Engineer: The target is a SET domain-containing protein from Gemmatimonadota, possibly a single domain of it: MTRPAKPRLPHEGVYARIGLSDHHGVGVRAIRAIPKGTLVFRGEDERVRWLSRAYVRTLPRAIRDLYEDFGMAWEDKIGVPPSLNRLSVGWYVNHSEQPNVEAGDDGRFRALRRISAGEELTADYRTFVDEPLAFRPTQRRRVRSRP

The starting minibinder is: MSRLTLEELIERLRRRLKKIIEANEDERNPYEVYFQLLIAFKMAVAYFVSRTDDPEEAEEAYREAKELLREMARELLRRYEERARR

Predicted starting complex, target first:
């Protein structure tokens, strides 16, 4: 186990941001080139904050729903990050059958190939229902067969 | 041409969420793992909903997948409690 020697700057490890999608309104776009295999949405070392479920029940309904949707409920507690404004950009990655990122067995997105700055990041949502993708290309041979 | 049934969605999502939990045994922050479960939940449900014309089936899929997510969160946290006792 190694420790960083320097404080990490807020932009370090940030490869992508929310922006316009080519086809779906909002999407996620690379802000710099991303090498193949890069772990795109590296999380922070933020502590889990535990709140009482009884306390959460005293909050307005919209706030209760936010905790219920994004919190880890355990017995009489809910675990959340320190701020619920910290939703990961990975949430907004759009679907494509020709993706450039894929979640591995650990659920974390990695680049399937080099991604150029400005390019939209997409994932194949079918991989989350544990279905093998028989049509994934291993060789790129282009034959235009249909409009 | 395989369109998932609701039962298939839930069974496959359960397997995927369990795999995510197992593949993150070295992660010290349980919320880092939980957020991967949330992503998988959101994308699996979005895929299923995009393939159904029945809004009642879509609502049921969301409800059942959300309950599964809560079940998996309890399993994740149970594992963290066991690791903390070592």
């Amino acid at each position: 186990m190694t420790r960083p020697a320097k404080p990490r700057l807020p932009h370090e490890g940030v490869y992508a941001r929310i922006g316009l999608s080519d086809h779906h309104g909002v999407g996620v776009r690379a802000i710099r080139a991303i090498p193949k295999g890069t772990l795109v949405f590296r999380g922070e070392d933020e502590r889990v904050r535990w709140l009482s479920r009884a306390y959460v029940r005293t909050l307005p309904r919209a706030i209760r729903d936010l905790y219920e949707d994004f919190g880890m409920a355990w017995e009489d507690k809910i675990g959340v990050p320190p701020s619920l404004n910290r939703l990961s950009v990975g949430w907004y990655v759009n679907h494509s059958e020709q993706p450039n990122v894929e979640a591995g067995d650990d659920g974390r997105f990695r680049a399937l190939r080099r991604i150029s700055a400005g390019e939209e990041l997409t994932a194949d949502y079918r991989t989350f229902v544990d279905e093998p993708l028989a049509f994934r290309p291993t060789q790129r041979r282009r034959v235009r067969s249909r409009p | 041409m395989s369109r998932l049934t609701l039962e298939e969605l839930i069974e496959r999502l359960r397997r995927r969420l369990k795999k995510i939990i197992e593949a993150n045994e070295d992660e010290r922050n349980p919320y880092e793992v939980y957020f991967q479960l949330l992503i998988a939940f959101k994308m699996a449900v979005a895929y299923f909903v995009s393939r159904t014309d029945d809004p009642e089936e879509a609502e049921e899929a969301y409800r059942e997948a959300k309950e599964l997510l809560r079940e998996m969160a309890r399993e994740l946290l149970r594992r963290y409690e066991e690791r903390a006792r070592r």

Analyst: All structures and binding effects here are computed, not measured.

Engineer: What happens with methionine in place of the binder's Phe35, in helix 2, and glycine in place of Ala65, in helix 3?

Analyst: The pair scores above the start and becomes the parent sequence. Phe35 rests against the target's Ser88 and Trp91, whereas methionine reaches Leu87 and Ser88. A flexible chain may fit there more easily than a ring, though Gly65, which has no lasting target contact, could contribute too.

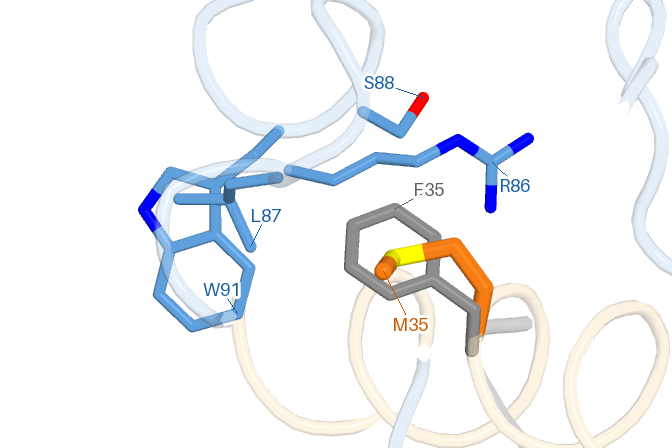
Methionine in place of Phe35 near the target's Leu87, Ser88 and Trp91, with the old side chain gray, the new orange and target residues blue. Only one of the repeated predictions is pictured each time, with dashes for its possible hydrogen bonds; the description keeps to bonds found in a majority of the models.

Engineer: And threonine in place of the loop residue Leu4, with proline in place of Ala40 in helix 2?

Analyst: Predicted affinity is far lower. Both keep their target partners, Val129 and Phe128 respectively. Proline lacks the backbone hydrogen a helix needs, so it may distort helix 2.

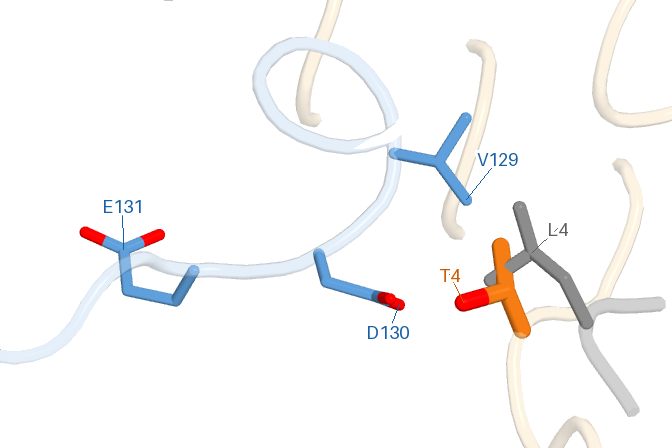
Threonine in place of Leu4, with the target's Val129, Asp130 and Glu131.

Engineer: How about arginine in place of Tyr62 and glutamine in place of Arg70, both in helix 3?

Analyst: This ranks higher, and both changes join the parent sequence. The old residues only graze the target's Asp69 and Glu68, and the new ones make no sustained contact. The benefit may be indirect: the binder's Arg12 gains a salt bridge to target Asp130, and its Lys66 a hydrogen bond to the backbone of target Glu68.

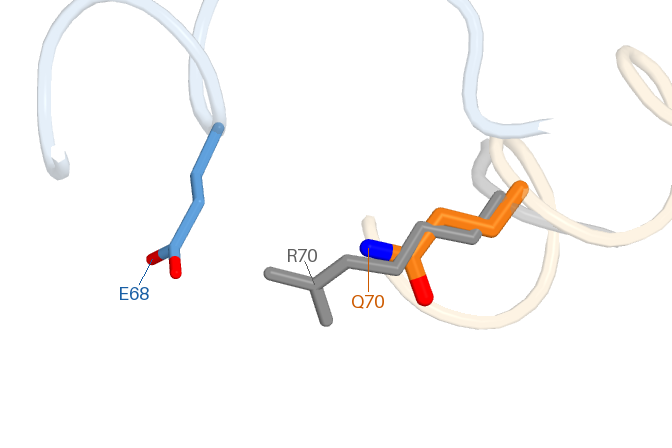
Glutamine in place of Arg70, with the target's Glu68.

Engineer: What about glutamate in place of Lys19 in helix 1 and arginine in place of Glu32 in helix 2?

Analyst: The calculation strongly disfavors them. Glu19 puts a negative charge beside the target's Asp105. Arg32 finds a salt bridge to target Asp45 but forfeits Glu32's bridge to target Arg108. Either charge reversal could be costly.

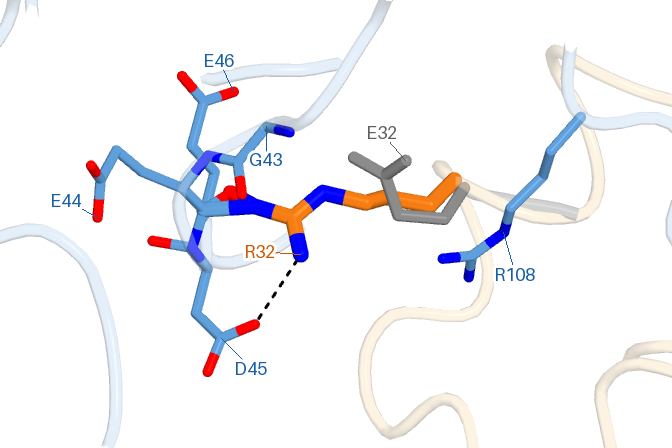
Arginine in place of Glu32, with the target's Glu44, Asp45 and Arg108.

Engineer: Suppose we take histidine in place of Leu4 and alanine in place of Lys19?

Analyst: That is inferior by the score. His4 trades packing on the target's Val129 for a hydrogen bond to Asp130, while Ala19 hardly reaches target Asp105. The new bond probably cannot repay the lost packing.

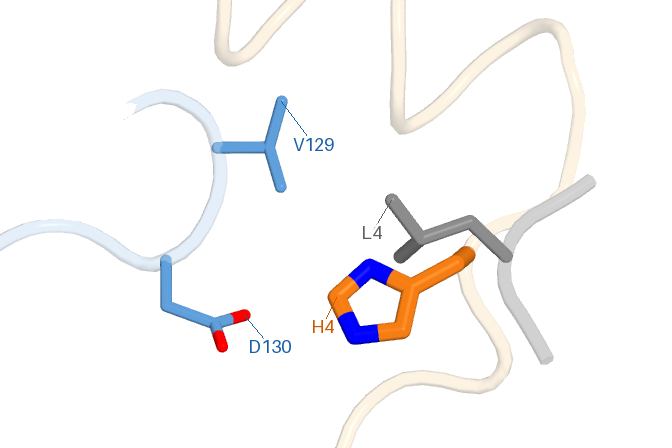
Histidine in place of Leu4, with the target's Val129 and Asp130.

Engineer: In helix 3, what of tryptophan in place of Arg74 and glutamine in place of Arg78?

Analyst: They score about level with the parent sequence, which stays. Both still lean on the target's Trp74, and the new tryptophan also meets its Glu75. This patch seems not to require positive charge.

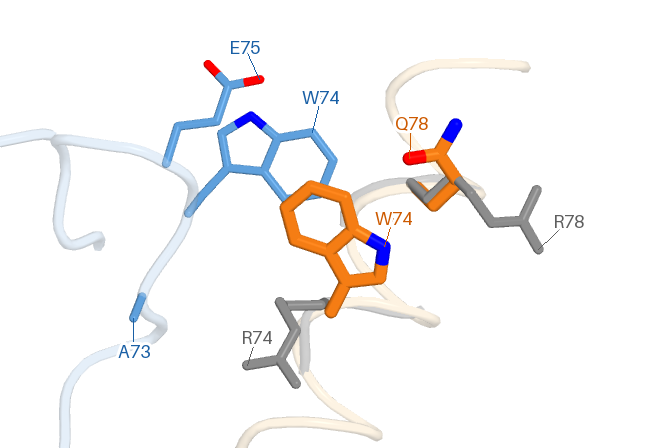
Tryptophan in place of Arg74 and glutamine in place of Arg78, with the target's Trp74 and Glu75.

Engineer: In helix 1, glutamine in place of Arg16 and histidine in place of Asn24?

Analyst: The design ranks much lower. Gln16 still touches the target's Phe128 but lacks arginine's hydrogen bonds to the Ala103 and Gly104 backbone. His24 keeps asparagine's bond to the target's Asp106 backbone but loses the one to Arg108. These polar anchors appear to need particular side-chain shapes.

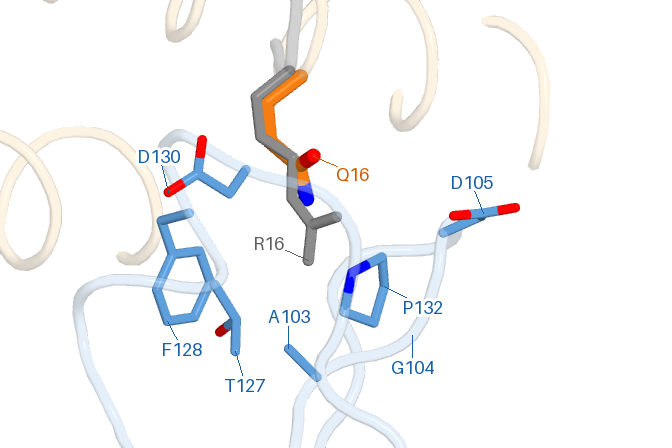
Glutamine in place of Arg16, with the target's Ala103, Gly104 and Phe128.

Engineer: How does helix 2 take serine in place of Ala40 and phenylalanine in place of Met43?

Analyst: Predicted affinity is lower. Ser40 only brushes the target's Phe128, where alanine sits against it. Phe43 keeps methionine's target neighbours, Val93, Phe109, Tyr125 and Phe128. This nonpolar pocket may suit a hydroxyl or a rigid ring less well.

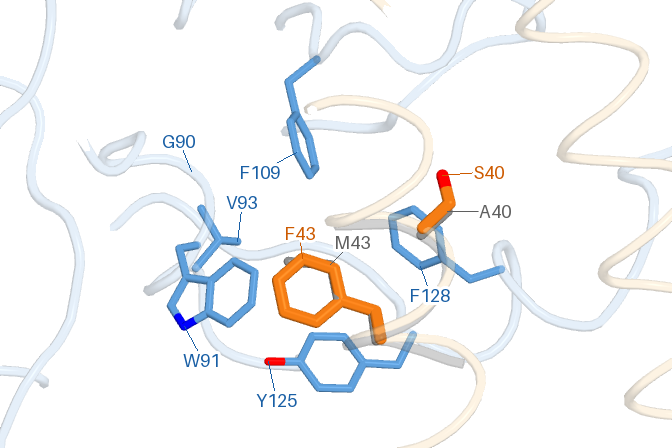
Serine in place of Ala40 and phenylalanine in place of Met43, with the target's Phe109, Tyr125 and Phe128.

Engineer: And isoleucine in place of Leu9 in helix 1, plus threonine in place of Arg78?

Analyst: The rank is essentially unchanged, so neither is kept. Ile9 settles against the target's Val129 as the binder's Leu4 leaves it, perhaps an even exchange. Thr78 lets go of target Trp74, suggesting that Arg78's contact is dispensable.

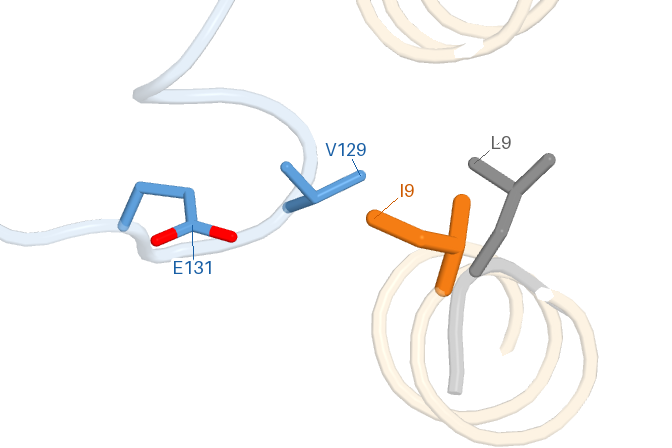
Isoleucine in place of Leu9, with the target's Val129 and Glu131.

Engineer: What comes of glycine in place of Leu13 in helix 1 and aspartate in place of Glu27 in the following loop?

Analyst: It scores far below the parent sequence. Asp27 preserves the salt bridge to the target's Arg108, and Leu13 has only slight contact with target Phe128 to lose. Those contacts explain little; glycine may instead destabilize the binder's helix.

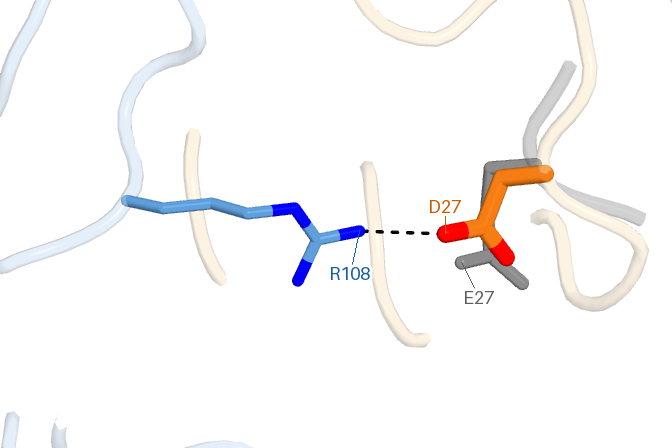
Aspartate in place of Glu27, with the target's Arg108.

Engineer: Take tyrosine in place of Ile20 in helix 1 and arginine in place of Glu81 in helix 3.

Analyst: The calculation disfavors this step. Tyr20 adds the target's Asp105 to isoleucine's partners, Asp106 and Gly107, and Arg81 lies more fully against target Trp74. However, the binder's Arg16 loses its bond to target Gly104, so the bulky ring may unsettle helix 1 on this loop.

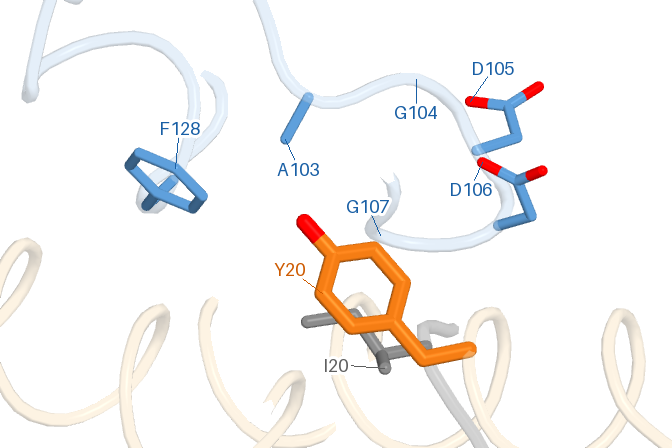
Tyrosine in place of Ile20, with the target's Asp105, Asp106 and Gly107.

Engineer: What about lysine in place of Ala40 and arginine in place of Lys66?

Analyst: Together they rank lower. Lys40 extends past the target's Phe128 to Phe109 and bonds to the Gly107 backbone. Arg66 exchanges a bond to the target's Glu68 backbone for a backbone bond and salt bridge with Asp69. Yet the binder's Ile39 loses target Phe109, so lysine may crowd the pocket while burying a charge.

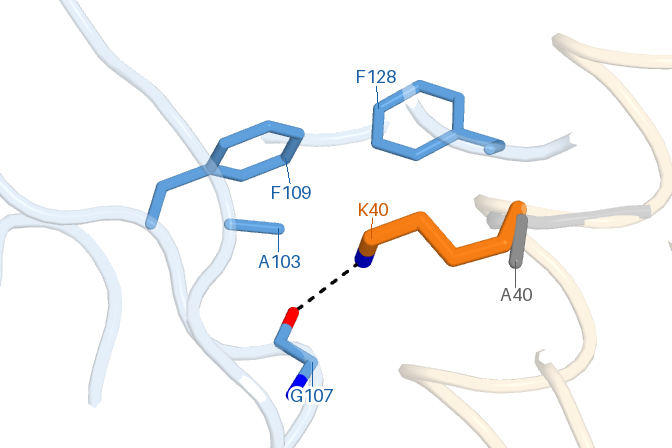
Lysine in place of Ala40, with the target's Gly107, Phe109 and Phe128.

Engineer: And tyrosine in place of Asn24, with isoleucine in place of Leu38 in helix 2?

Analyst: By the score, that is greatly inferior. Tyr24 still bonds to the target's Asp106 and Arg108, and Ile38 still meets its Phe70 and Trp91, so the cause is unclear. The binder's Ile39 does lose target Trp91, perhaps because isoleucine's branching near the backbone shifts the local packing.

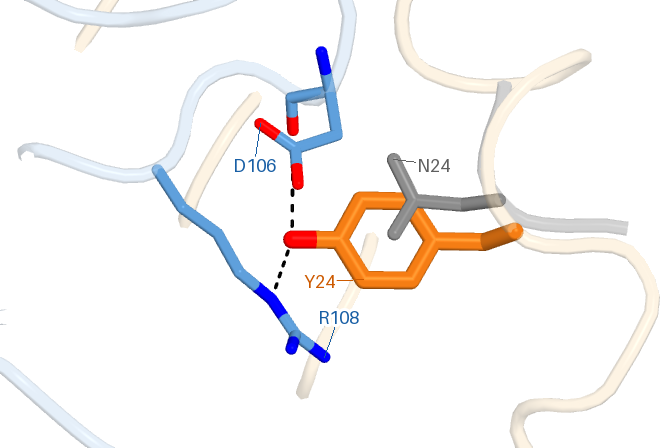
Tyrosine in place of Asn24, with the target's Asp106 and Arg108.

Engineer: How does asparagine in place of Gln36, in helix 2, fare alongside phenylalanine in place of Met43?

Analyst: It scores below the parent sequence. The shorter Asn36 bonds to the target's Asp106 backbone and keeps Gly107 but no longer reaches Arg108. Phe43 again keeps methionine's neighbours. Its presence in both losing pairs casts suspicion on it without isolating its effect.

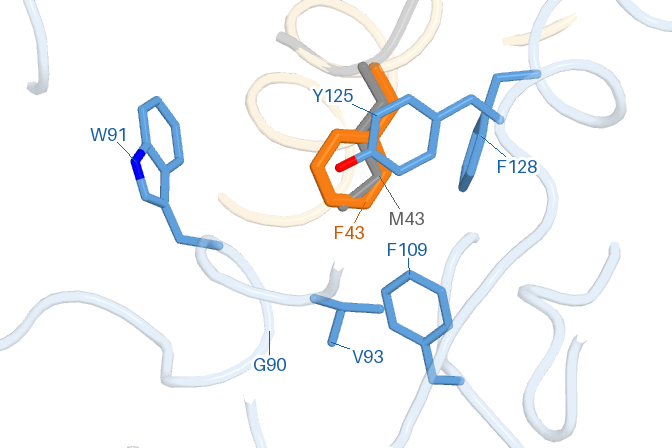
Phenylalanine in place of Met43, with the target's Val93, Phe109, Tyr125 and Phe128.

Engineer: What if we put phenylalanine back in place of Met35, with serine in place of Ile39?

Analyst: Predicted affinity falls. Phe35 regains the target's Trp91, but Ser39 scarcely touches it, whereas isoleucine nestles among target Gly90, Trp91 and Phe109. A small polar residue probably leaves that hydrophobic site underfilled, and the reversal at 35 may add to the cost.

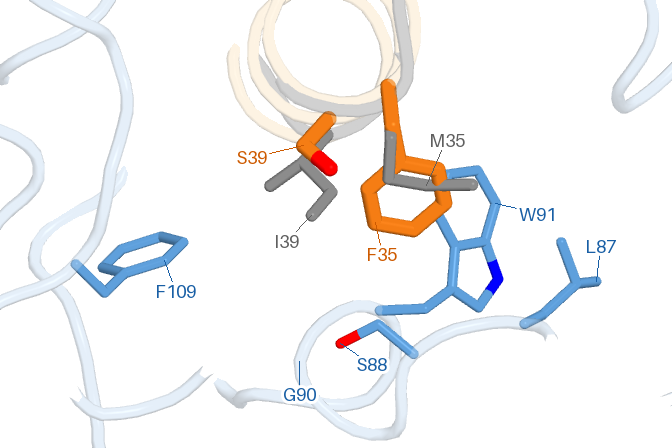
Phenylalanine in place of Met35 and serine in place of Ile39, with the target's Ser88, Trp91 and Phe109.

Engineer: Also in helix 2, histidine in place of Glu32 and leucine in place of Lys42?

Analyst: This step is heavily disfavored by the calculation. His32 loses both the salt bridge to the target's Arg108 and the bond to its Glu44 backbone. Leu42 stays against target Trp91, but its hydrocarbon side chain cannot bond to that backbone as lysine does. Both losses plausibly matter.

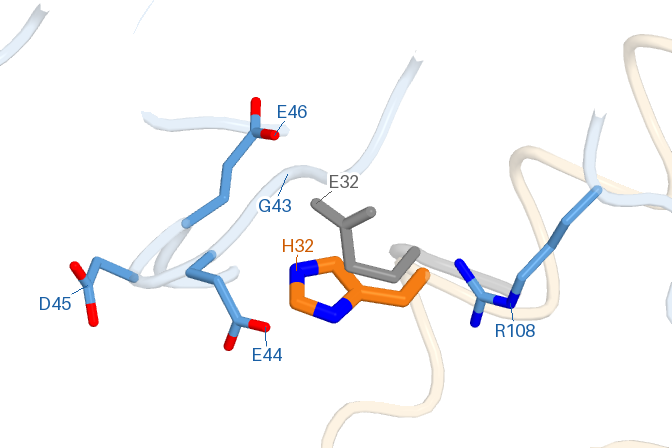
Histidine in place of Glu32, with the target's Gly43, Glu44 and Arg108.

Engineer: What about valine in place of Arg16 and aspartate in place of Asn24?

Analyst: The pair is inferior by the score. Val16 lies against the target's Phe128 and Asp130 without arginine's backbone bonds, and Asp24 disengages, perhaps repelled by target Asp106. The binder's Arg15 gains a salt bridge to Asp130 as Arg12 loses its own, and Ile20 gains a backbone bond to target Asp105, which may soften the loss.

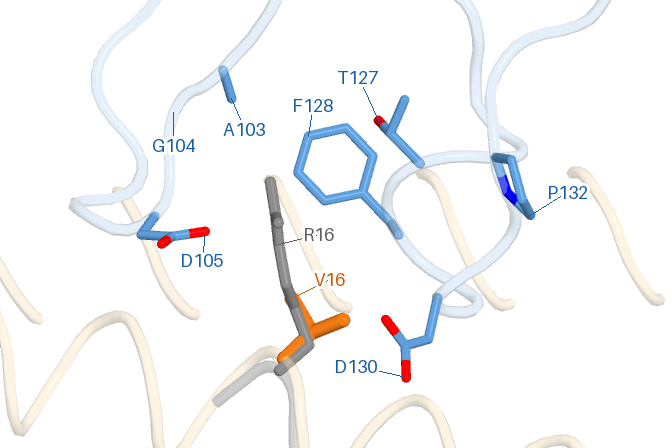
Valine in place of Arg16, with the target's Ala103, Phe128 and Asp130.

Engineer: And tryptophan in place of Arg16 with serine in place of Asn24?

Analyst: Predicted affinity is much lower. Trp16 covers the target's Ala103 and Phe128, Ser24 only skims its Asp106, and neither keeps the original hydrogen bonds. The binder's Leu4, Leu9 and Arg12 close on Phe128 as Ala40 leaves it, but this packing seems a poor substitute.

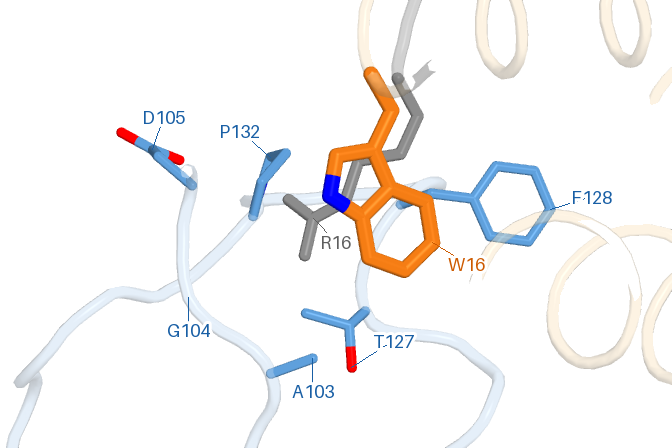
Tryptophan in place of Arg16, with the target's Ala103, Gly104 and Phe128.

Engineer: How about lysine in place of Ile20 and isoleucine in place of Leu38?

Analyst: That ranks far lower. Lys20 gives up the target's Asp106 and bonds to the Gly104 backbone, possibly displacing the binder's Arg16, which loses that bond and pairs with target Asp105 and Asp130. Ile38 keeps target Phe70 and Trp91, but having appeared in another large drop, it remains a suspect.

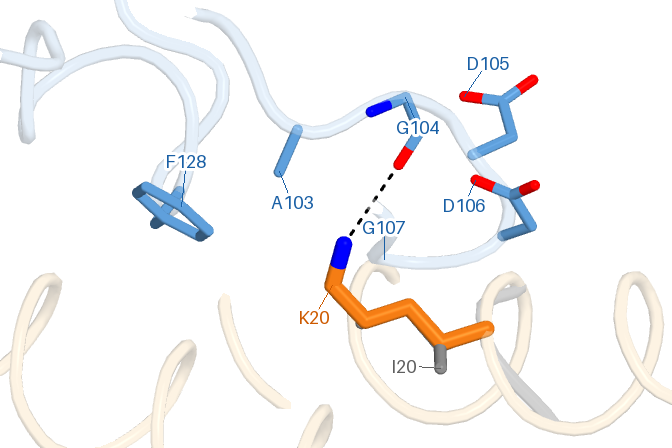
Lysine in place of Ile20, with the target's Gly104, Asp106 and Gly107.

Engineer: Which design is best overall?

Analyst: The parent sequence from the third step, carrying Met35, Arg62, Gly65 and Gln70. It scores far above the start, with a confidently modelled interface: MSRLTLEELIERLRRRLKKIIEANEDERNPYEVYMQLLIAFKMAVAYFVSRTDDPEEAEEARREGKELLQEMARELLRRYEERARR

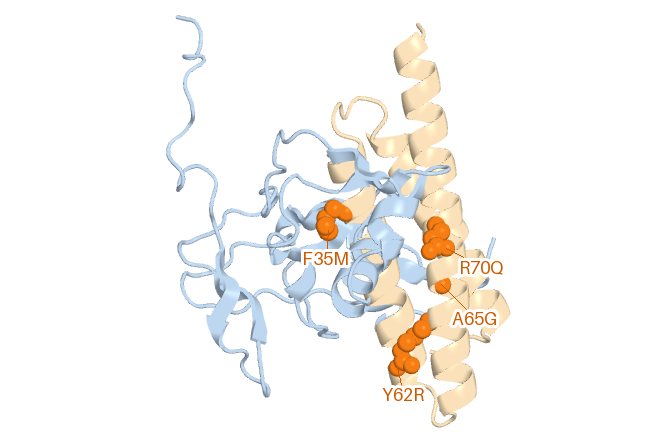
The whole final complex, with the target pale blue, the binder pale orange and side chains that differ from the start as orange spheres.

Engineer: What does this target want from a binder?

Analyst: Changes come in pairs, so individual preferences are inferences. In the binder's helix 2, the predictions favor well-fitted nonpolar side chains: flexible Met35 by the target's Ser88, Leu38 and Ile39 at its Trp91, and small Ala40 with pliable Met43 at its Phe128. The binder's Tyr31, Tyr34 and Leu77, never varied, cover target Met72.

Around that core, they favor precise polar partners: the binder's Arg16 for the target's Ala103 and Gly104 backbone, Asn24 for Asp106 and Arg108, acidic Glu27 and Glu32 for Arg108, and Lys42 for the Trp91 backbone. Binder Lys19 and compact Ile20 suit the acidic loop at target Asp105 and Asp106, while binder positions 74 and 78 look tolerant.

The predictions argue against proline at binder position 40, glycine at 13, charge reversal at 19 or 32, polar residues at 39 or 40, and extra bulk or new contacts that displace the existing anchors.